The binder covers a mostly helical face of the target, a toxin of the RelE/StbE family from the Terrabacteria group. Two neighbouring helices supply most of this surface, and a short piece of strand adds to its edge. The face is mixed in character: greasy and aromatic side chains form its core, lysines ring one side, and small polar residues line the other. Everything said here about structure and about binding comes from a prediction model, and none of it has been measured in a laboratory.

Target sequence: MKVVWNNRFKRAFKKLIKKNHELQNKITTVLILLSEDPFTPSLKSHKLTGNLSELWSCSVSYDCRIIFTFSQDKNSEESLIILVDIGSHDEVY

The starting binder is a minibinder of 90 residues, largely helical.

Starting binder sequence: MNRKLKEKLIRALISILKMGNRKISSKFRREAKKLIKDIEKGDSPDSEIREQIQEVLKLLVKASDNDDDDEEDDEIDELFFKLIELILAL

Folding the sequences together gives this model.
């Protein structure tokens, strides 16, 4: 699946890795797994309730998760993962 | 690693080296040149190339770490995310 970067995700990602360089490798590993299979068991992907945008969450570490949604490329009908946000529970929920 | 992806990686690294940005450290320049040679030679497994790219990305994060909001930081950021996209394709 192809990954698409939301501007909010980009800003949150940079902020996190400036504070904790260790997270750079962990996040990249999770992004690789998301692009291969977002339902890989270690990701613990689950759909969020009570939202209108069909958002999903997956785990990066104890207090770090990625918020994403599924979409489809208009031209190729290729499945897309749109990366929406990243951070702690309180920052992304 | 396929030939198209190899060319994209080398082009991205060369683009950073050509920027002439003072924030790009001499350590980054040395490691990026070494990485280009390793990619061109093709003897390293993709997992090792990913690790090397991750190391140069850390050096780019340091380069964009100051408070200045100038246009050179935007160029560094664009290439930073481009390199991550290329890692995902490995």
């Amino acid at each position: 699946m192809k990954v698409v970067w939301n501007n909010r995700f980009k800003r949150a990602f940079k902020k996190l890795i400036k504070k904790n360089h260790e997270l750079q490798n962990k996040i990249t590993t999770v992004l690789i797994l998301l692009s291969e299979d977002p339902f890989t068991p270690s990701l613990k992907s689950h759909k969020l309730t009570g939202n209108l945008s069909e958002l999903w969450s997956c785990s990066v570490s104890y207090d770090c998760r990625i918020i994403f949604t599924f979409s489809q490329d208009k031209n190729s009908e290729e499945s897309l993962i749109i990366l929406v946000d990243i951070g702690s529970h309180d920052e992304v929920y | 690693m396929n030939r198209k992806l190899k060319e994209k990686l080398i082009r991205a690294l060369i683009s950073i080296l050509k920027m002439g940005n003072r924030k790009i450290s001499s350590k980054f320049r040395r490691e990026a040149k070494k990485l280009i040679k390793d990619i061109e030679k093709g003897d390293s497994p993709d997992s090792e190339i990913r690790e090397q790219i991750q190391e140069v990305l850390k050096l780019l994060v340091k380069a964009s770490d100051n408070d200045d909001d100038d246009e050179e930081d935007d160029e560094i950021d664009e290439l930073f995310f481009k390199l991550i996209e290329l890692i995902l394709a490995l």

On the target, Phe13 and Ile17 sit among Lys10, Lys14 and Lys18, while His21, Gln24, Asn25 and Thr28 lead towards Leu31 and Ile32. Val3 and Trp5 belong to the strand. The binder meets this face with its third and fourth helices. From helix 3, Arg50, Gln54 and Val61 reach Ile32, Thr28 and Ile17 of the target. From helix 4, Phe80, Phe81, Ile84 and Leu88 cover the greasy core, Asp77 forms a salt bridge with Lys14, and Glu85 hydrogen-bonds to Trp5.

### Trial 1: L57I + F81Y + L88S

Leu57, on helix 3 of the binder, only grazes the target's Gln24. On helix 4, Phe81 lies against Trp5, Lys10, Phe13 and Lys14, and Leu88 against Val3, Leu31 and Ile32. With the three mutations together, computed binding goes down steeply, and the parent is kept. The model no longer places the binder reliably, so there are no new contacts to read. A likely contributor is L88S, which puts a small polar side chain where a greasy one met greasy neighbours.

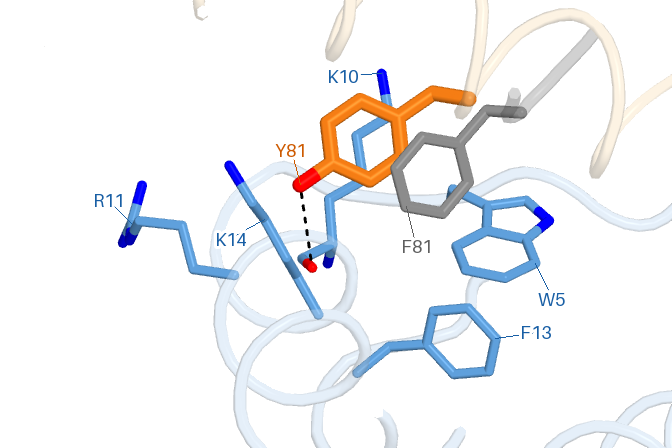
Close-up of F81Y, with the old side chain in gray, the new one in orange and the target's Trp5, Lys10, Phe13 and Lys14 among the residues in blue. Only one of the repeated predictions is pictured each time, with dashes for its possible hydrogen bonds; only those that persist from model to model count as bonds in the text.

### Trial 2: L57K + V61A + F80Q

In the parent, Leu57 grazes Gln24, Val61 sits against Ile17, and Phe80 covers Phe13 and Ile17 of the target. Computed binding goes down, and the parent stays. Lys57 gains a hydrogen bond to Thr28, Ala61 now meets His21, and Gln80 hydrogen-bonds to Gln24. Arg50 loses Ile32, and the backbone hydrogen bonds from Gln54 and Ser64 disappear. The new polar contacts probably do not repay the greasy cover lost over Phe13 and Ile17.

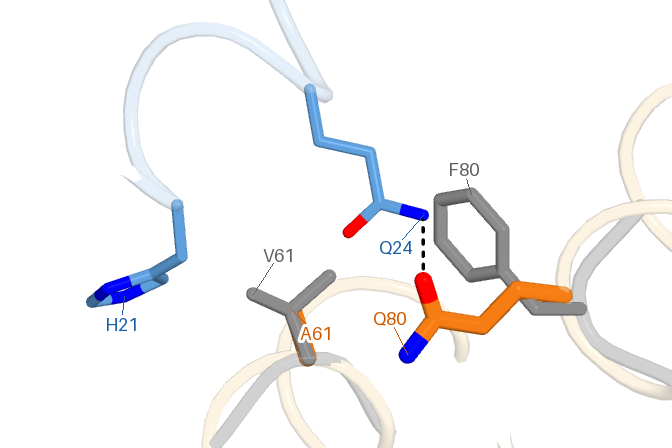
Close-up of V61A and F80Q, with the old binder laid onto the new pose, near the target's His21 and Gln24.

### Trial 3: L57Y + L88I

Leu57 again starts with little more than a touch on Gln24, while Leu88 covers Val3, Leu31 and Ile32. Down goes computed binding, and the parent is unchanged. Tyr57 makes more contact than Leu57 did, reaching Gln24 and Thr28 with a hydrogen bond to the latter. Ile88 keeps Leu31 and meets Trp5, but gives up Val3 and Ile32. Isoleucine is as greasy as leucine, so the difference at 88 may be one of shape, though the two mutations cannot be separated.

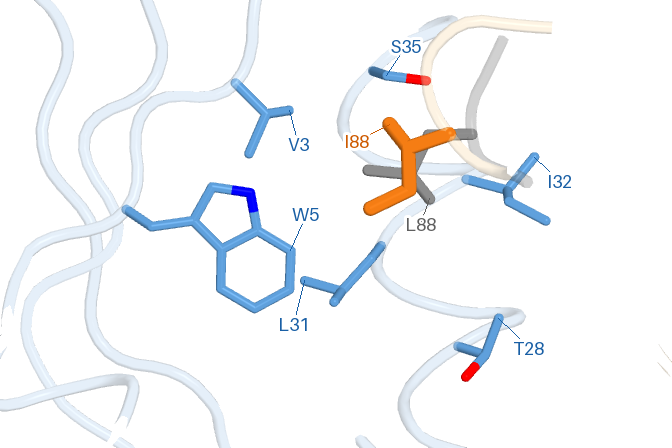
Close-up of L88I beside the target's Val3, Trp5, Leu31 and Ile32.

### Trial 4: D77E + E85K + L88F

All three positions lie on helix 4. Asp77 forms its salt bridge with Lys14, Glu85 holds Trp5 through a hydrogen bond and direct contact, and Leu88 fills the space by Val3, Leu31 and Ile32. Computed binding goes down by a large margin, so the parent remains. The model gives no dependable placement and hence no new contacts. E85K turns a negative charge positive near a face rich in lysine, which may well hurt; D77E at least preserves its charge.

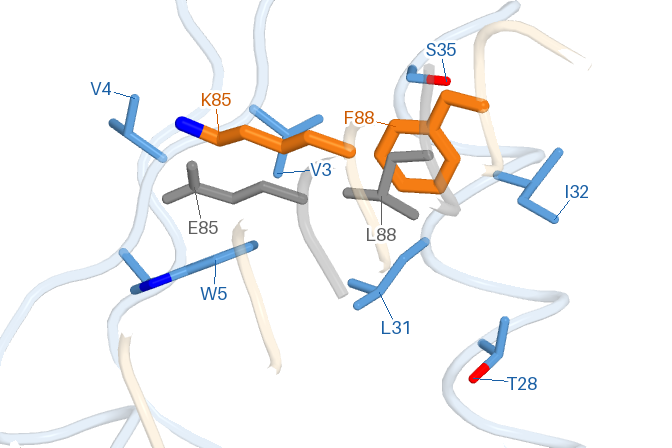
Close-up of L88F and E85K, with the target's Val3, Trp5, Leu31 and Ile32 among the residues drawn.

### Trial 5: L57W + I87L

Leu57 touches Gln24 lightly, and Ile87, on helix 4, is only just in reach of Thr28 and Ile32. This pair takes computed binding down, and the parent holds. Trp57 spreads over Phe13, Gln24 and Thr28, and Leu87 settles against Ile32. Elsewhere, the backbone hydrogen bonds from Gln54 and Ser64 are lost, as is the one from Glu85 to Trp5. A plausible reading is that the bulk of tryptophan gains local contact at the expense of its surroundings.

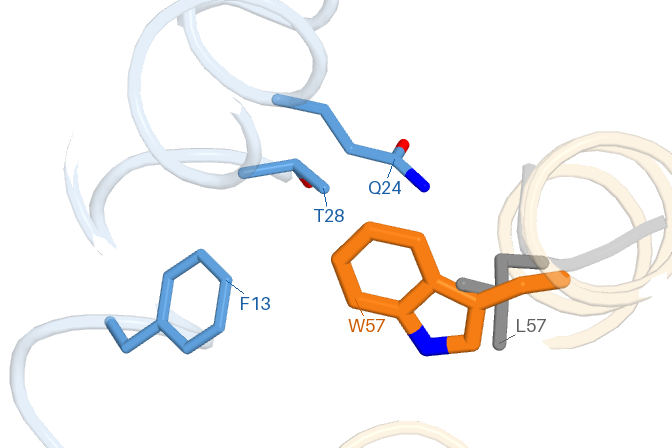
Close-up of L57W with the target's Phe13, Gln24 and Thr28.

### Trial 6: R50L + Q54N + F80V

Arg50 lies against Ile32, Gln54 pairs a backbone hydrogen bond to Gln24 with contact to Thr28, and Phe80 covers Phe13 and Ile17. Computed binding goes down once more, leaving the parent in place. Neither Leu50 nor Val80 keeps a lasting contact with the target, and Asn54 makes only light ones with Gln24 and Thr28. Phe81 also loses Lys14. Valine is much smaller than phenylalanine, which probably explains why position 80 falls out of reach.

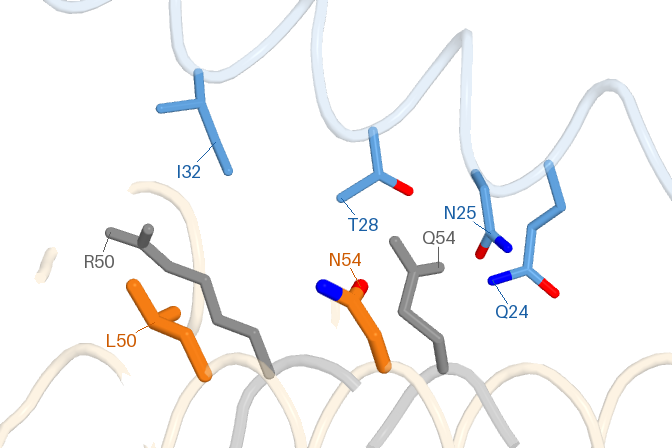
Close-up of Q54N and R50L near the target's Gln24, Asn25, Thr28 and Ile32.

### Trial 7: Q54L + F81W + E85D

Gln54 has its contacts with Gln24 and Thr28, Phe81 sits among Trp5, Lys10, Phe13 and Lys14, and Glu85 hydrogen-bonds to Trp5. The result is that computed binding goes down, and the parent is retained. Leu54 touches Thr28 and Ile32. Trp81 reaches Phe9 and Leu31 but leaves Lys14, and Asp85 stays by Trp5 without the hydrogen bond. Phe80 loses Ile17 and Ile84 loses Phe13, perhaps because the larger ring at 81 crowds its neighbours.

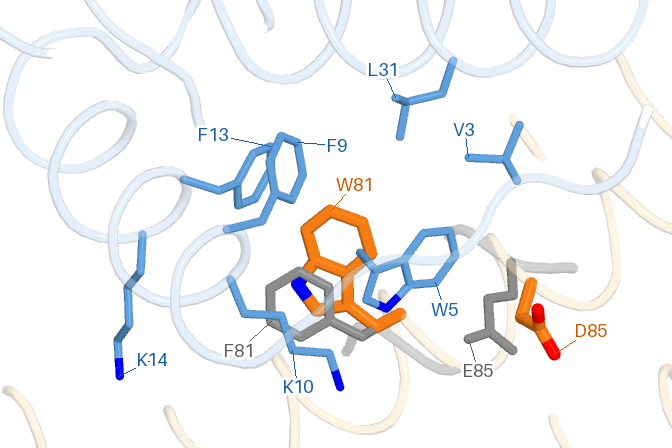
Close-up of F81W and E85D among the target's Trp5, Phe9, Lys10, Phe13 and Leu31.

### Trial 8: G20L + K58V + E85D

Gly20 lies in a loop away from the target. Lys58, on helix 3, brushes Gln24 and Asn25, and Glu85 holds Trp5. Here computed binding goes up, and this design becomes the new parent. Asp85 keeps both the hydrogen bond and the contact with Trp5, Val58 still brushes Gln24, Lys62 gains His21, and Phe80 gains Gln24. Two backbone hydrogen bonds, from Gln54 and Ser64, are lost. The contacts do not clearly account for the gain, and no single mutation can claim it.

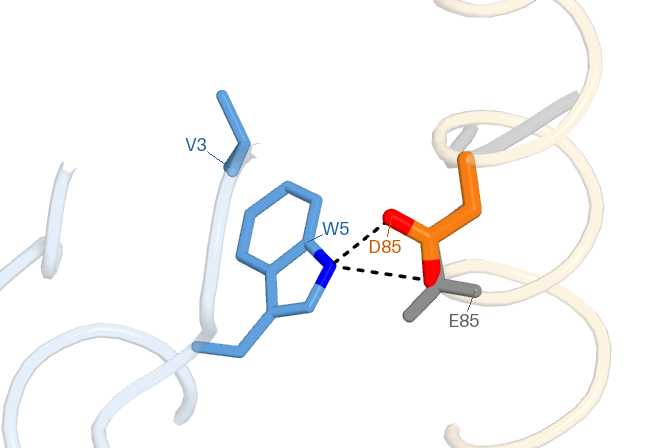
Close-up of E85D with the target's Val3 and Trp5.

### Trial 9: R50K + F81R + I84V

Arg50 rests on Ile32. Phe81 fills the space between Trp5, Lys10 and Phe13, and Ile84 covers Trp5 and Phe13. Computed binding goes down sharply, and the parent stands. No trustworthy placement survives from which to read contacts. The likeliest strain comes from F81R, which replaces an aromatic ring with a positive charge right beside the target's Lys10.

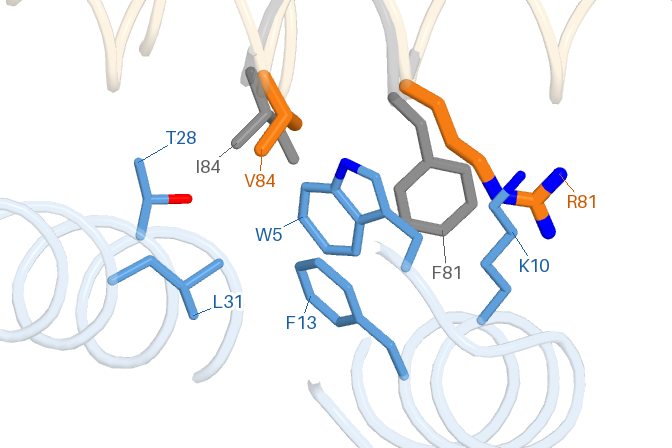
Close-up of F81R and I84V, with the variant laid onto the earlier design's pose, near the target's Trp5, Lys10, Phe13 and Leu31.

### Trial 10: Q54N + I84M

Gln54 now touches only Thr28, and Ile84 lies over Trp5 and Phe13. With these two mutations computed binding goes up, and the design is carried forward as the parent. Asn54 contacts and hydrogen-bonds to Gln24, Asn25 and Thr28, while Met84 keeps Trp5 and Phe13. Val58 gains His21 and Gln24, and Val61 gains Lys18, although Phe80 loses Ile17 and Gln24. Asparagine's polar side chain probably suits this polar patch, but in trial 6 the same Q54N made only light contact, so its benefit seems to depend on the setting.

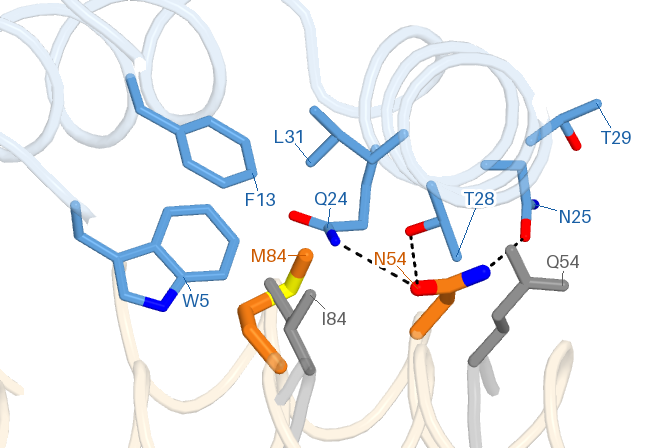
Close-up of Q54N and I84M with the target's Trp5, Phe13, Gln24, Asn25 and Thr28.

### Trial 11: N54Q + L57I + F80Y

Asn54 holds its polar trio of Gln24, Asn25 and Thr28, Leu57 sits against Gln24, and Phe80 against Phe13. Computed binding goes down, and the parent is not replaced. Gln54 keeps contact with Asn25 and Thr28 but loses Gln24 and all its hydrogen bonds. Ile57 still meets Gln24, and Tyr80 adds a hydrogen bond to it. The salt bridge from Asp65 to Lys18 is gone as well. The longer side chain at 54 may fit the polar patch less well than asparagine does.

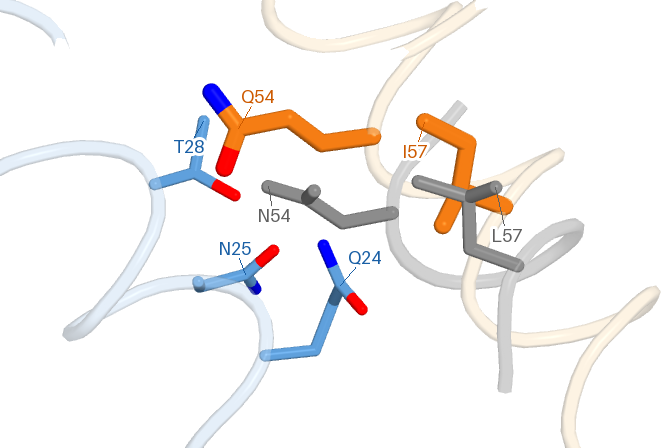
Close-up of N54Q and L57I near the target's Gln24, Asn25 and Thr28.

### Trial 12: N2S + K62E + D77E

Asn2 is far from the interface, Lys62 lies against His21, and Asp77 forms its salt bridge with Lys14. Computed binding stays about level, so the parent is kept. Glu77 reaches both Lys10 and Lys14, as its extra length would allow, but Glu62 loses His21. Asn54 gains a backbone hydrogen bond to Gln24 while giving up contact with Asn25 and Thr28. Gains and losses seem roughly to cancel.

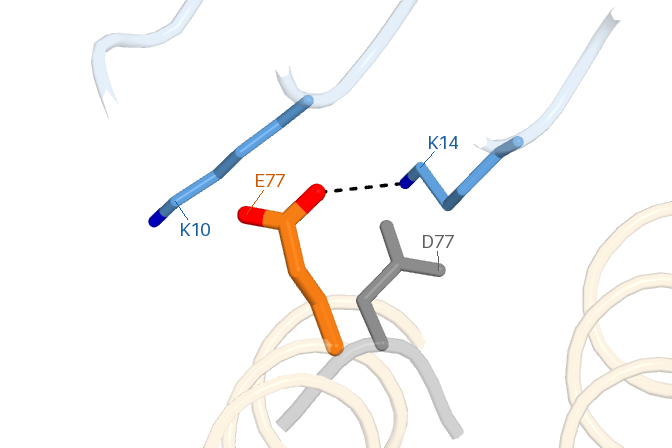
Close-up of D77E with the target's Lys10 and Lys14.

### Trial 13: E51T + F81L + M84R

Glu51 merely skims Asn25. Phe81 and Met84 do far more, the first against Trp5, Lys10 and Phe13, the second against Trp5 and Phe13. Computed binding goes down heavily, and the parent survives. Again the model offers no reliable arrangement to inspect. A charged arginine in place of greasy methionine beside two aromatic residues is a probable cause, with the loss of the ring at 81 a possible second.

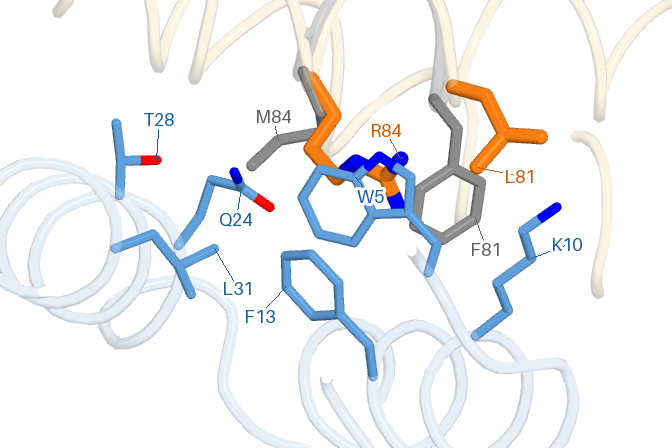
Close-up of M84R and F81L, with the variant laid onto the earlier design's pose, near the target's Trp5, Lys10, Phe13 and Leu31.

### Trial 14: I16A + R50I + S64H

Ile16 faces away from the target on helix 1, and Ser64, in a loop, has no lasting contact. Arg50 lies against Thr28 and Ile32. Computed binding goes up, and the trio passes into the parent. Ile50 touches Thr28 and Ile32 only lightly, His64 comes near Lys14 and Lys18, and Ile87 gains Ile32. Such modest changes do not really explain the gain, and the three mutations remain untested singly.

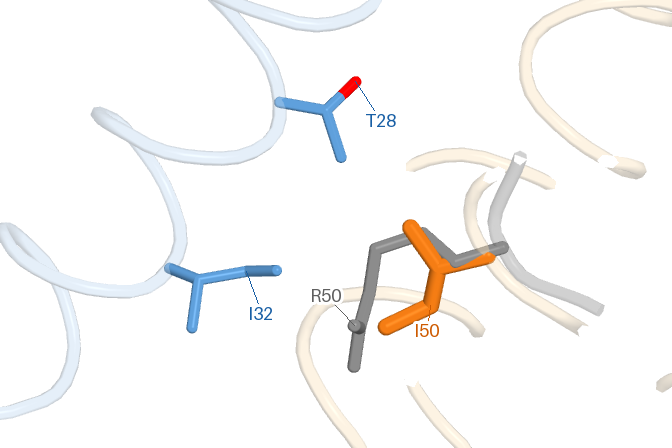
Close-up of R50I beside the target's Thr28 and Ile32.

### Trial 15: I50V + N54G + L57M

Ile50 is in light touch with Thr28 and Ile32, Asn54 meets Gln24, Asn25 and Thr28, and Leu57 covers Gln24. This time computed binding goes down, and the parent remains. Gly54 retains only a faint touch on Gln24 and Asn25, Val50 skims Asn25 and Thr28, and Met57 still covers Gln24. Val61 gains Lys14 and Phe80 gains Ile17. Glycine has no side chain with which to hold the polar patch, which is the likeliest weakness.

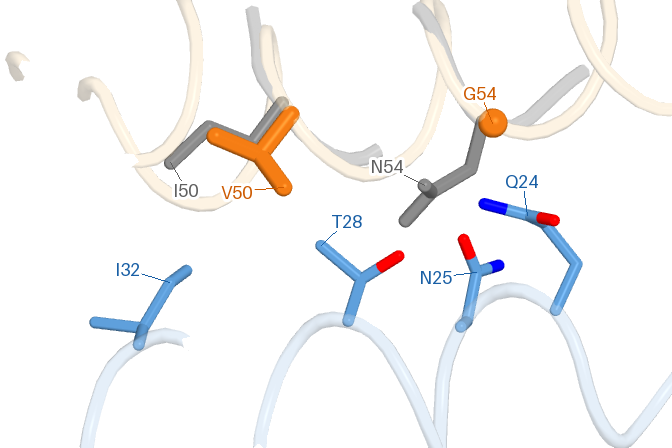
Close-up of N54G and I50V with the target's Gln24, Asn25, Thr28 and Ile32.

### Trial 16: I50L + V61W + D77Q

Ile50 makes its light contacts, Val61 nestles by Ile17 and Lys18, and Asp77 has its salt bridge with Lys14. Computed binding goes down very markedly, and the parent is untouched. Leu50 rests on Ile32, and Trp61 meets Lys14 and Ile17, yet Gln77 only brushes Lys10. Asn54 and Leu57 both lose Gln24, and Val58 loses His21. Removing the negative charge at 77 ends the salt bridge, a probable cost, while the bulk of Trp61 may add to the disturbance.

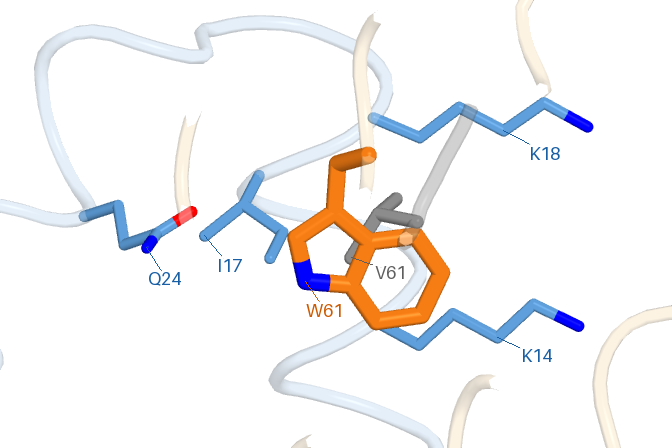
Close-up of V61W near the target's Lys14, Ile17, Lys18 and Gln24.

### Trial 17: I50L + D65E + I87R

Ile50 touches Thr28 and Ile32 lightly, Asp65 forms a salt bridge with Lys18 from its loop, and Ile87 lies against Thr28 and Ile32. Computed binding goes down by a wide margin, and the parent stays. Leu50 has no stable contact, Glu65 just grazes Lys18, and Arg87 only skims its two former partners. Asn54 also loses Thr28. A charged side chain beside greasy Ile32 is probably unfavourable.

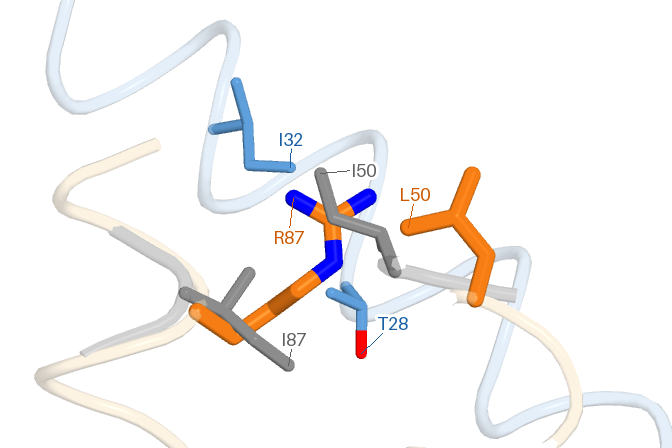
Close-up of I87R and I50L with the target's Thr28 and Ile32.

### Trial 18: E31K + K62D + N66D

Glu31, on helix 2, and Asn66, in a loop, make no lasting contact with the target, whereas Lys62 lies against His21. Computed binding goes up, and this design becomes the parent. Asp62 hydrogen-bonds to His21, Asp66 comes close to Lys14, and Lys31 stays clear of the target. Negative charge plausibly suits this basic side of the target, but Glu62 lost His21 in trial 12, so charge alone is not the whole account.

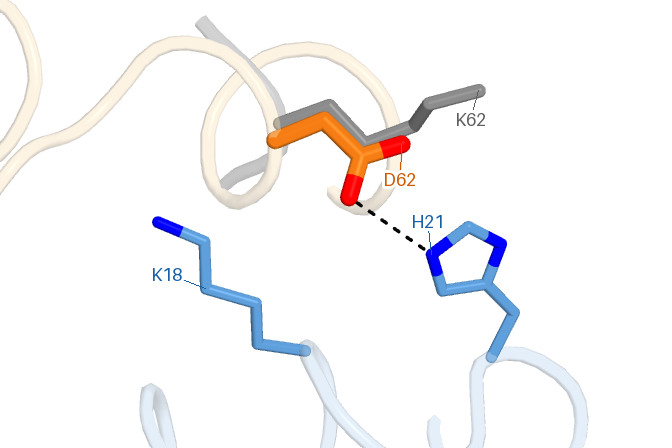
Close-up of K62D with the target's Lys18 and His21.

### The final design

The design from trial 18 is the best overall, and its computed binding is far above that of the starting binder.

Final binder sequence: MNRKLKEKLIRALISALKMLNRKISSKFRRKAKKLIKDIEKGDSPDSEIIEQINEVLVLLVDAHDDDDDDEEDDEIDELFFKLMDLILAL

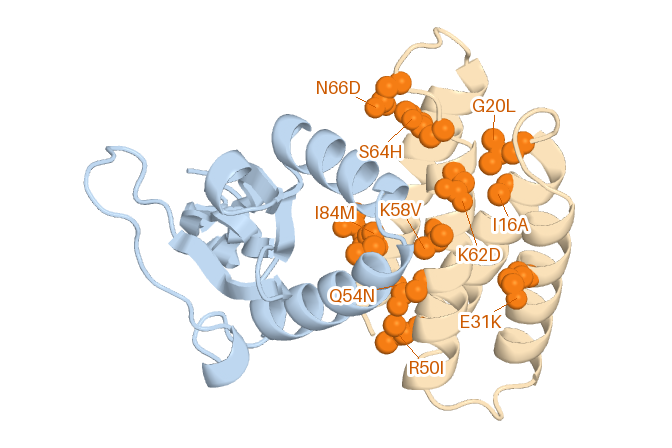
The whole final complex, with the target in pale blue, the binder in pale orange and the side chains that differ from the start as orange spheres.

### What this target wants from a binder

The predictions favor a greasy, partly aromatic core on helix 4. Phe81 and Met84 cover the target's Trp5 and Phe13, Phe80 adds to Phe13, and Ile87 and Leu88 close over Leu31, Ile32 and their neighbours. Every replacement tried at 80, 81, 87 or 88 sits in a losing trial, always in company, so the case for the present residues is consistent but not isolated. Arginine at 81, 84 or 87 appears only in steep losses and is best avoided. At 84, methionine is favored over isoleucine, with the same reservation.

Around this core, acids suit the basic and polar edge. Asp77 pairs with Lys14; glutamate there can also reach Lys10, but its two trials give a steep loss and no change. Asp85 holds Trp5, although E85D appears in both a losing and a winning trial, and lysine there belongs to a steep loss. Asp62 finds His21 where glutamate did not.

Helix 3 wants moderate size and a well-placed polar group. Asn54 serves Gln24, Asn25 and Thr28, and the predictions disfavor glycine or a return to glutamine, again within combinations. Leu57 and Val61 outlast all their tested replacements, including tryptophan at each, so added contact there is no guarantee of stronger predicted binding. Position 50 needs little: isoleucine is carried forward, yet its contacts are light and its own contribution is unresolved.